Reshaping a minibinder for a TlpA family protein

Our target is a TlpA family protein disulfide reductase from Polaromonas sp.

The target sequence: MKPDETKRNALILATAFAALGTGIAAYWWQVKKWRIFQFLKSPENDLQPNLWEQVFETPTGTKFELASLRAKPLLINFWATWCPPCVEELPLLDRFFVENQSNGIQILGLAVDKAEAVNSFLRKTPLSFPIAITGASGITLSKSWGNLSAGLPFSILLDANGHIMQRKMGKLNSSDLTTWLAALTSQKLTS

The starting binder, a 63-residue miniprotein: SEEIKELKKFQRQRLIMHKEQVKGMREHGQSEEDIEEVRRNFLIFKKETSSLILQLKLEEAAQ

This is the structural model for those sequences.
Amino acid sequence: MKPDETKRNALILATAFAALGTGIAAYWWQVKKWRIFQFLKSPENDLQPNLWEQVFETPTGTKFELASLRAKPLLINFWATWCPPCVEELPLLDRFFVENQSNGIQILGLAVDKAEAVNSFLRKTPLSFPIAITGASGITLSKSWGNLSAGLPFSILLDANGHIMQRKMGKLNSSDLTTWLAALTSQKLTS
Amino acid sequence: SEEIKELKKFQRQRLIMHKEQVKGMREHGQSEEDIEEVRRNFLIFKKETSSLILQLKLEEAAQ
């Protein structure tokens, strides 16, 4: 007489289904979380092919080679004179540059604008860090560096090896820059 | 879910930023061709984020 063997086997199967379902749900929860994280964080490969081959014009028409800024941490800021939040963040970036220049931190402003407009702006609002001109194609360049919405302002932080460490779509604030400086300090200690 | 709410918030914040950018471009005489390029790029972003939101909602309903 084995009436409990059938019930025991049914309980084992039900328990196995519940455990399997719990495991499948946990797996898909992790996949969903990872997919959201990956979408918001930018592509997994942070190296941009031919990054250091980029050449821009300065506002005065001379050539600016991005390679001249290699081997040190570099903040690249995409901005324009027609972009009010871009202009609003420039004094903060200029102060950050001046305060951290001795730490080897470099800033490059890439203006998605015309040289004439940038020259006129800089005569009124001088900046301590270099400015280069991309023209309208700067939006496409910024997208290749993780500017998903193609909006301005957009900023990236490169380590000394050219890996993108941080990205910000939108206006930078003091908290962002504090976080970015801490990231560079942490990496320097571990490299 | 919290992840869907954060993604919707992200999309809405980028829409506000996009509208401000287009307005600024027009006020400063940027060409309609350049403005249309910016709009096209934002539309791609909006479609991609909306698709992800829908996919996450469907996955939650299946659980």

The structures here are computed, so every effect on binding is a prediction rather than a measurement.

If we make the swap H28F in the binder, binding is likely to be far poorer. His28, on the first helix, rests against the target's Trp82, and with phenylalanine the model cannot place the binder reliably. Both side chains are rings, so histidine's smaller size or polar nitrogens may matter.

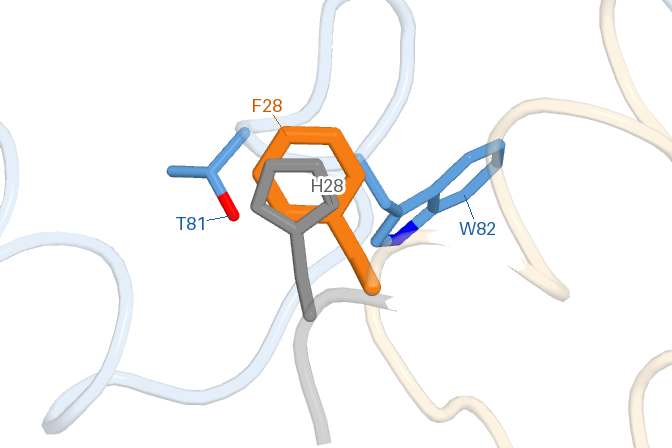
H28F beside the target's Thr81 and Trp82, with the old side chain gray, the new one orange and target residues blue. Throughout, dashed lines are the polar contacts of just the one model drawn; the text counts only contacts that most of the models share.

We look next at E37L, on the second helix. Predicted call: it enhances binding. Glu37 only grazes the target's Thr140, whereas leucine settles against its Ala136, and a nonpolar side chain plausibly suits that methyl group. E37L joins the parent sequence, the best design so far, on which each step builds.

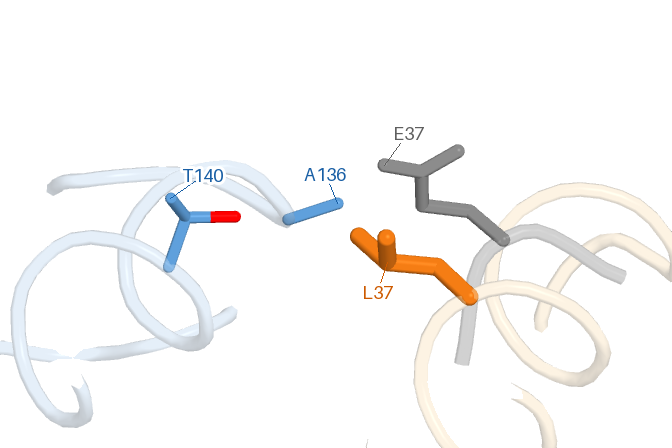
E37L with the target's Ala136 and Thr140.

R14Q is worth a look, because it is predicted to improve binding. Arg14, on the first helix, simply leans on the target's Ser149. Glutamine hydrogen-bonds to that serine, touches the target's Met169 and bonds to its backbone too. The shorter, neutral amide seems well matched to these partners, and we keep it.

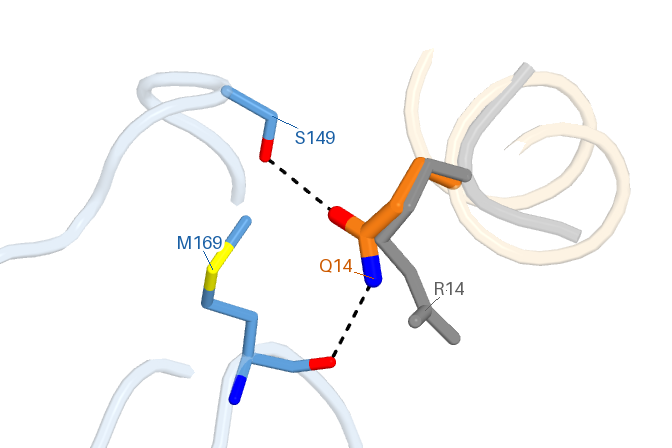
R14Q with the target's Ser149 and Met169.

If Q21V is made, binding is likely to be much weaker. Gln21, on the first helix, touches the target's Trp82, Gly151 and Leu152 and hydrogen-bonds to the Leu152 backbone. Valine is short and has no polar tip, so it loses that bond and the Gly151 contact, probably explaining the drop. The binder's Gln14 also stops nestling against Met169.

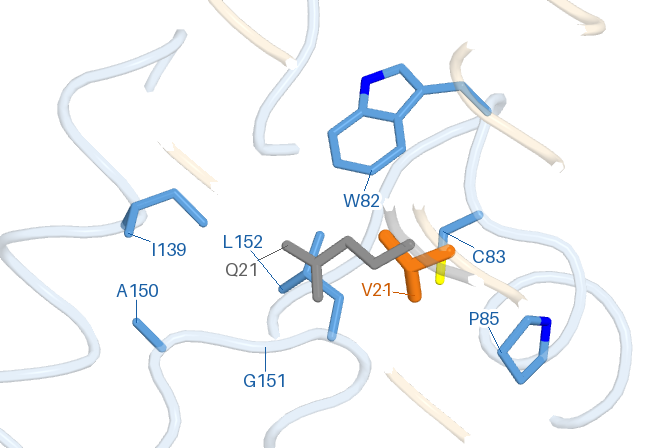
Q21V among target residues including Trp82, Gly151 and Leu152.

Now F45K, where the predicted call is sharply reduced binding. Phe45, on the second helix, lies against the target's Leu148 and Ser149, and with lysine no dependable arrangement emerges. A flexible, charged chain is presumably a poor substitute for a broad nonpolar ring here.

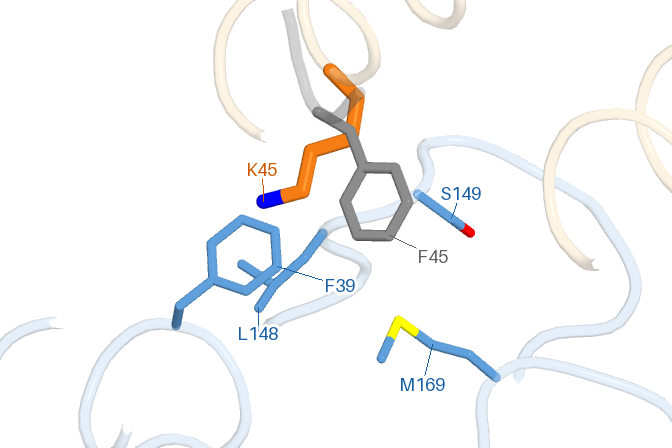
F45K with the target's Phe39, Leu148, Ser149 and Met169.

The pair F42L and F45I deserves a look, because it is expected to impair binding severely. The binder's Phe42 only brushes the target's Ser149, and leucine finds no lasting partner. Ile45 meets the target's Phe39 and Leu40 in place of Leu148 and Ser149. The whole binder shifts, gaining contacts elsewhere but losing both Gln14 hydrogen bonds. We cannot divide the blame between the swaps.

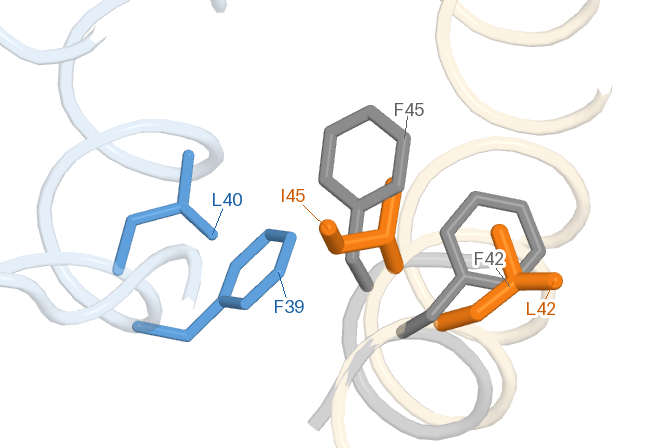
F45I and F42L with the target's Phe39 and Leu40, the old binder overlaid on the new pose.

If G24I and D34W are made together, binding is likely to be far poorer. Gly24, on the first helix, scarcely reaches the target's Trp82, while isoleucine presses on Trp82 and Pro84. On the second helix, Asp34 skims the target's Ala136, while tryptophan spreads over Val112, Asp113, Gly135 and Ala136. The binder moves, perhaps to accommodate the bulk, and its Gln14 loses close packing with Met169.

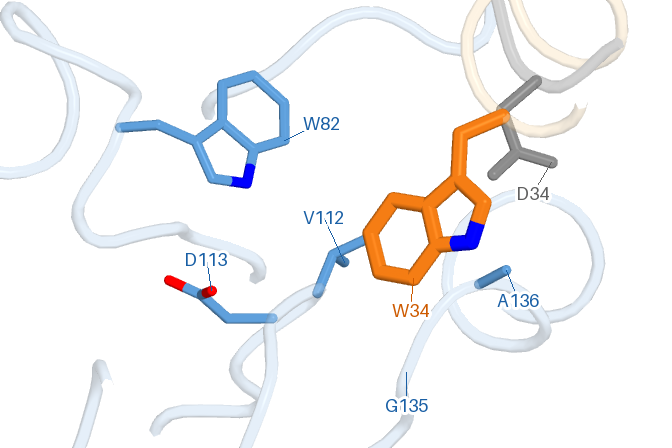
D34W with the target's Trp82, Val112, Asp113, Gly135 and Ala136.

Take F42L with Q55S. Predicted call: greatly reduced binding. Leu42 grazes the target's Ser149 just as phenylalanine does. Gln55, late in the second helix, touches and hydrogen-bonds to the target's Trp29, but serine holds no stable contact, and the binder's Gln14 again loosens against Met169. Either swap could be responsible.

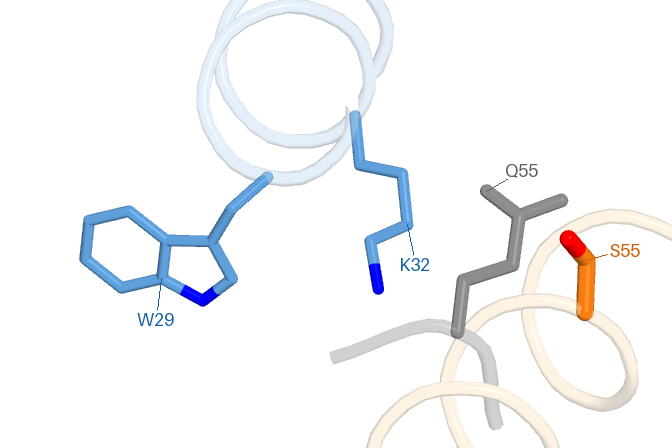
Q55S with the target's Trp29 and Lys32.

L52M is worth a look, because it is predicted to leave binding about where it is. Leu52, on the second helix, touches the target's Ile36, while methionine has no consistent partner. That contact appears dispensable, and the parent sequence stays.

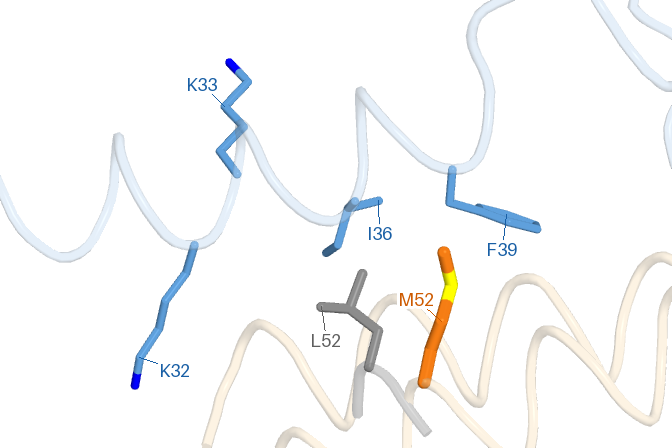
L52M near the target's Lys32, Lys33, Ile36 and Phe39.

If Q30I is made, binding is likely to be comparable. This residue sits in the loop between the binder's helices, and both side chains lie against the target's Trp82. The amide seems unnecessary, but isoleucine offers no clear gain and is not kept.

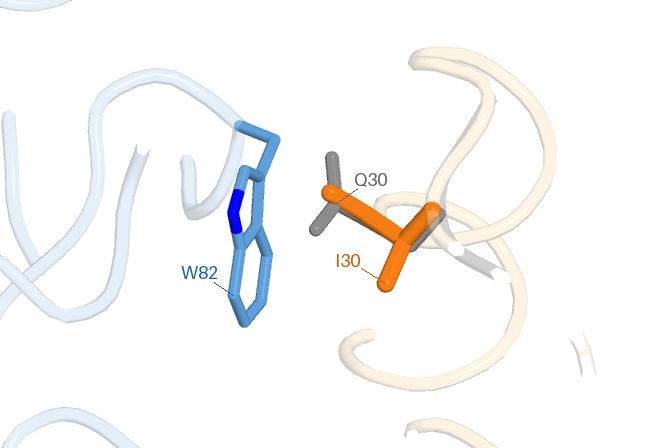
Q30I with the target's Trp82.

Here is G24I on its own, and the predicted call is much weaker binding. Isoleucine again turns glycine's faint touch on the target's Trp82 into contact with both Trp82 and Pro84, while the binder's Leu52 loses the target's Ile36. This swap is enough for a large loss, possibly because a side chain that branches close to the backbone crowds the spot.

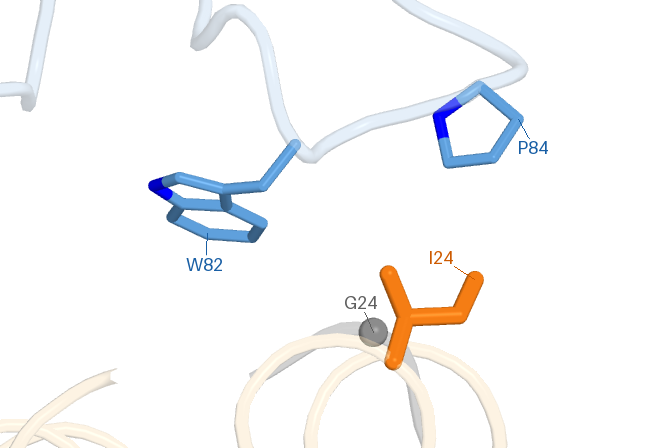
G24I with the target's Trp82 and Pro84.

F10M with N41D merits a look, because the pair is predicted to impair binding. Phe10, on the first helix, touches the target's Met169, and methionine adds Leu40. Asn41, on the second, contacts the target's Lys143 and Ala150, and aspartate turns its hydrogen bond to that lysine into a salt bridge. These apparent gains do not explain the result, though the binder's Val38 does lose the target's Ile139. Neither swap is tested alone.

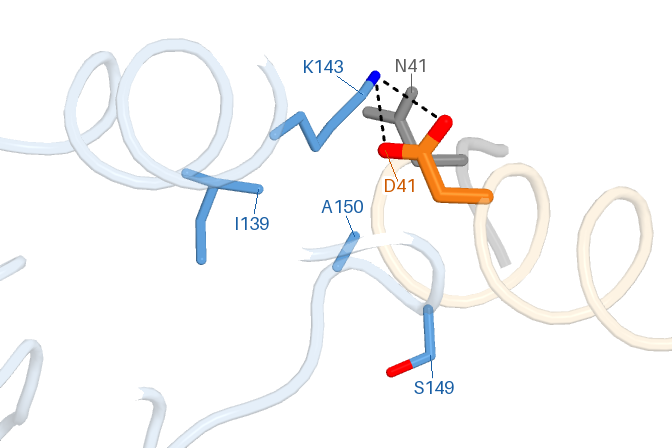
N41D with the target's Ile139, Lys143, Ser149 and Ala150.

If F42Y and L56A are made, binding is likely to be similar. Tyr42, like phenylalanine, just brushes the target's Ser149. Near the end of the second helix, Leu56 touches the target's Lys33, whereas alanine meets Arg35. The binder's Glu2 and Glu3 gain the target's Trp34, while its Leu52 loses Ile36. These changes may offset one another, and we keep neither swap.

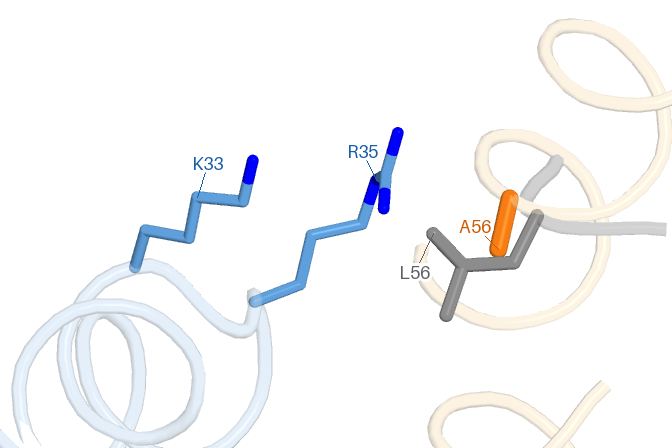
L56A with the target's Lys33 and Arg35.

We turn to H28M. Predicted call: strongly reduced binding. Methionine still touches the target's Trp82, so the contacts do not explain the loss. Since phenylalanine also fares badly, histidine's particular combination of ring shape and polarity may be what counts.

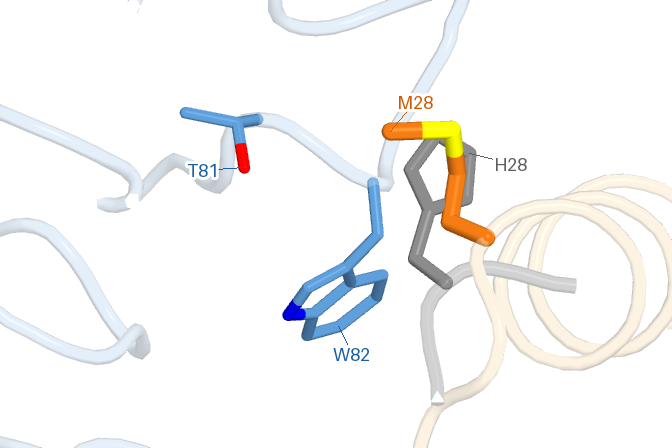
H28M with the target's Thr81 and Trp82.

M17H is worth a look, because it is expected to impair binding heavily. Met17, on the first helix, fits against the target's Gly151, Leu152, Met169 and Gly170. Histidine keeps none of these steadily, and the binder's Gln14 and Leu52 lose packing too. A pliable nonpolar chain probably follows this surface better than a rigid polar ring.

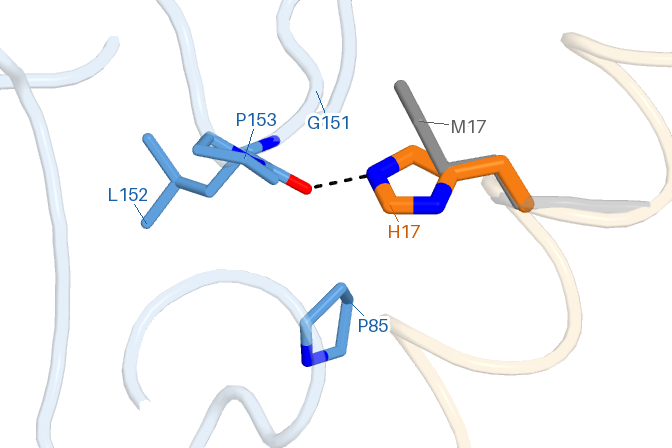
M17H near the target's Pro85, Gly151, Leu152 and Pro153, the old binder overlaid on the new pose.

If Q55F is made, binding is likely to be much the same. Phenylalanine gives up glutamine's hydrogen bond to the target's Trp29 but lies against both Trp28 and Trp29. Aromatic contact may compensate, so the bond itself seems inessential. We stay with the parent sequence.

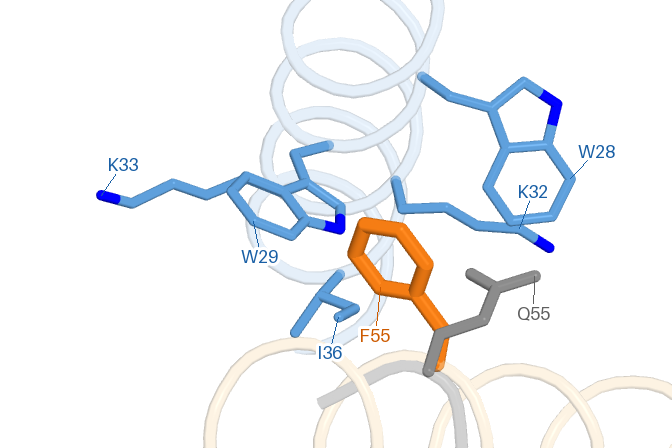
Q55F among target residues including Trp28 and Trp29.

Now consider G24N with N41Y, where the predicted call is enhanced binding. Asn24 reaches the target's Pro84, where glycine only skims Trp82. Tyr41 gives up asparagine's hydrogen bond to the target's Lys143 but still touches Lys143 and Ala150, adds Ile139 and hydrogen-bonds to Thr140. A ring tipped with a hydroxyl plausibly suits that mixed surface. The binder's Glu59 also gains a salt bridge to the target's Arg35. Both swaps enter the parent sequence, and the credit belongs to the pair.

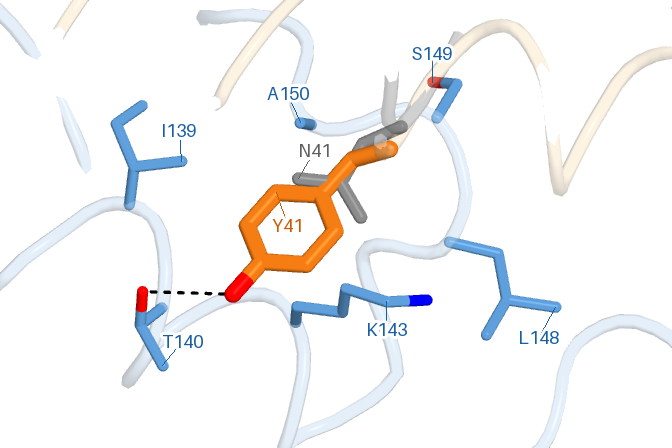
N41Y with target residues including Ile139, Thr140, Lys143 and Ala150.

E59D is worth a look, because it is predicted to have little effect on binding. Near the binder's end, the shorter aspartate loses the salt bridge to the target's Arg35 and only grazes Trp29, while the binder's Glu48 loses the target's Phe39. That bridge apparently contributes little, and the parent sequence stands.

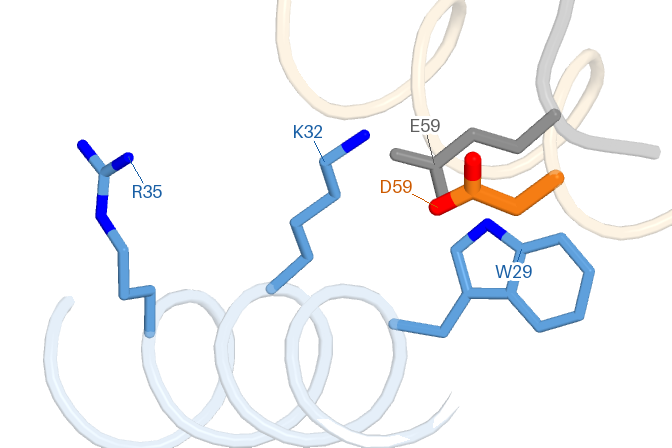
E59D with the target's Trp29, Lys32 and Arg35.

The best design overall carries R14Q, G24N, E37L and N41Y. It is predicted to bind far better than the start, with a confidently modeled interface.

Its sequence: SEEIKELKKFQRQQLIMHKEQVKNMREHGQSEEDIELVRRYFLIFKKETSSLILQLKLEEAAQ

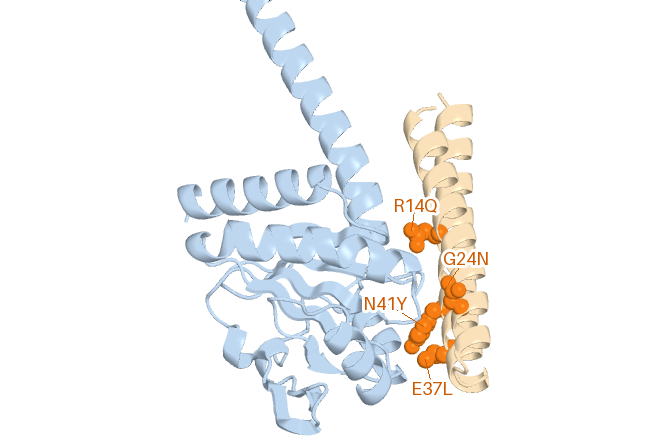
The final complex, with the target pale blue, the binder pale orange and the changed side chains as orange spheres.

So what does this target want? On the binder's first helix, the predictions favor amides that reach the target's backbone: Gln14 at Met169, with a second bond to Ser149, and Gln21 at Ala150 and Leu152. They favor flexible, nonpolar Met17 by the target's Gly170, and histidine at 28 against its Trp82. On the second helix, they favor aromatic Phe45 over the target's Leu148 and Ser149, and leucine at 37, although Leu37 is not among the final model's main contacts. Tyr41, spanning the target's Ile139 to Lys143, is favored together with Asn24 at its Pro84.

The predictions argue against isoleucine at binder position 24, valine at 21, histidine at 17, lysine at 45 and phenylalanine or methionine at 28. Both designs with Leu42 also fare badly, though each carries another swap. Positions 30, 52, 55 and 59 tolerate the single swaps described as neutral, and extra contacts alone do not ensure better predicted binding.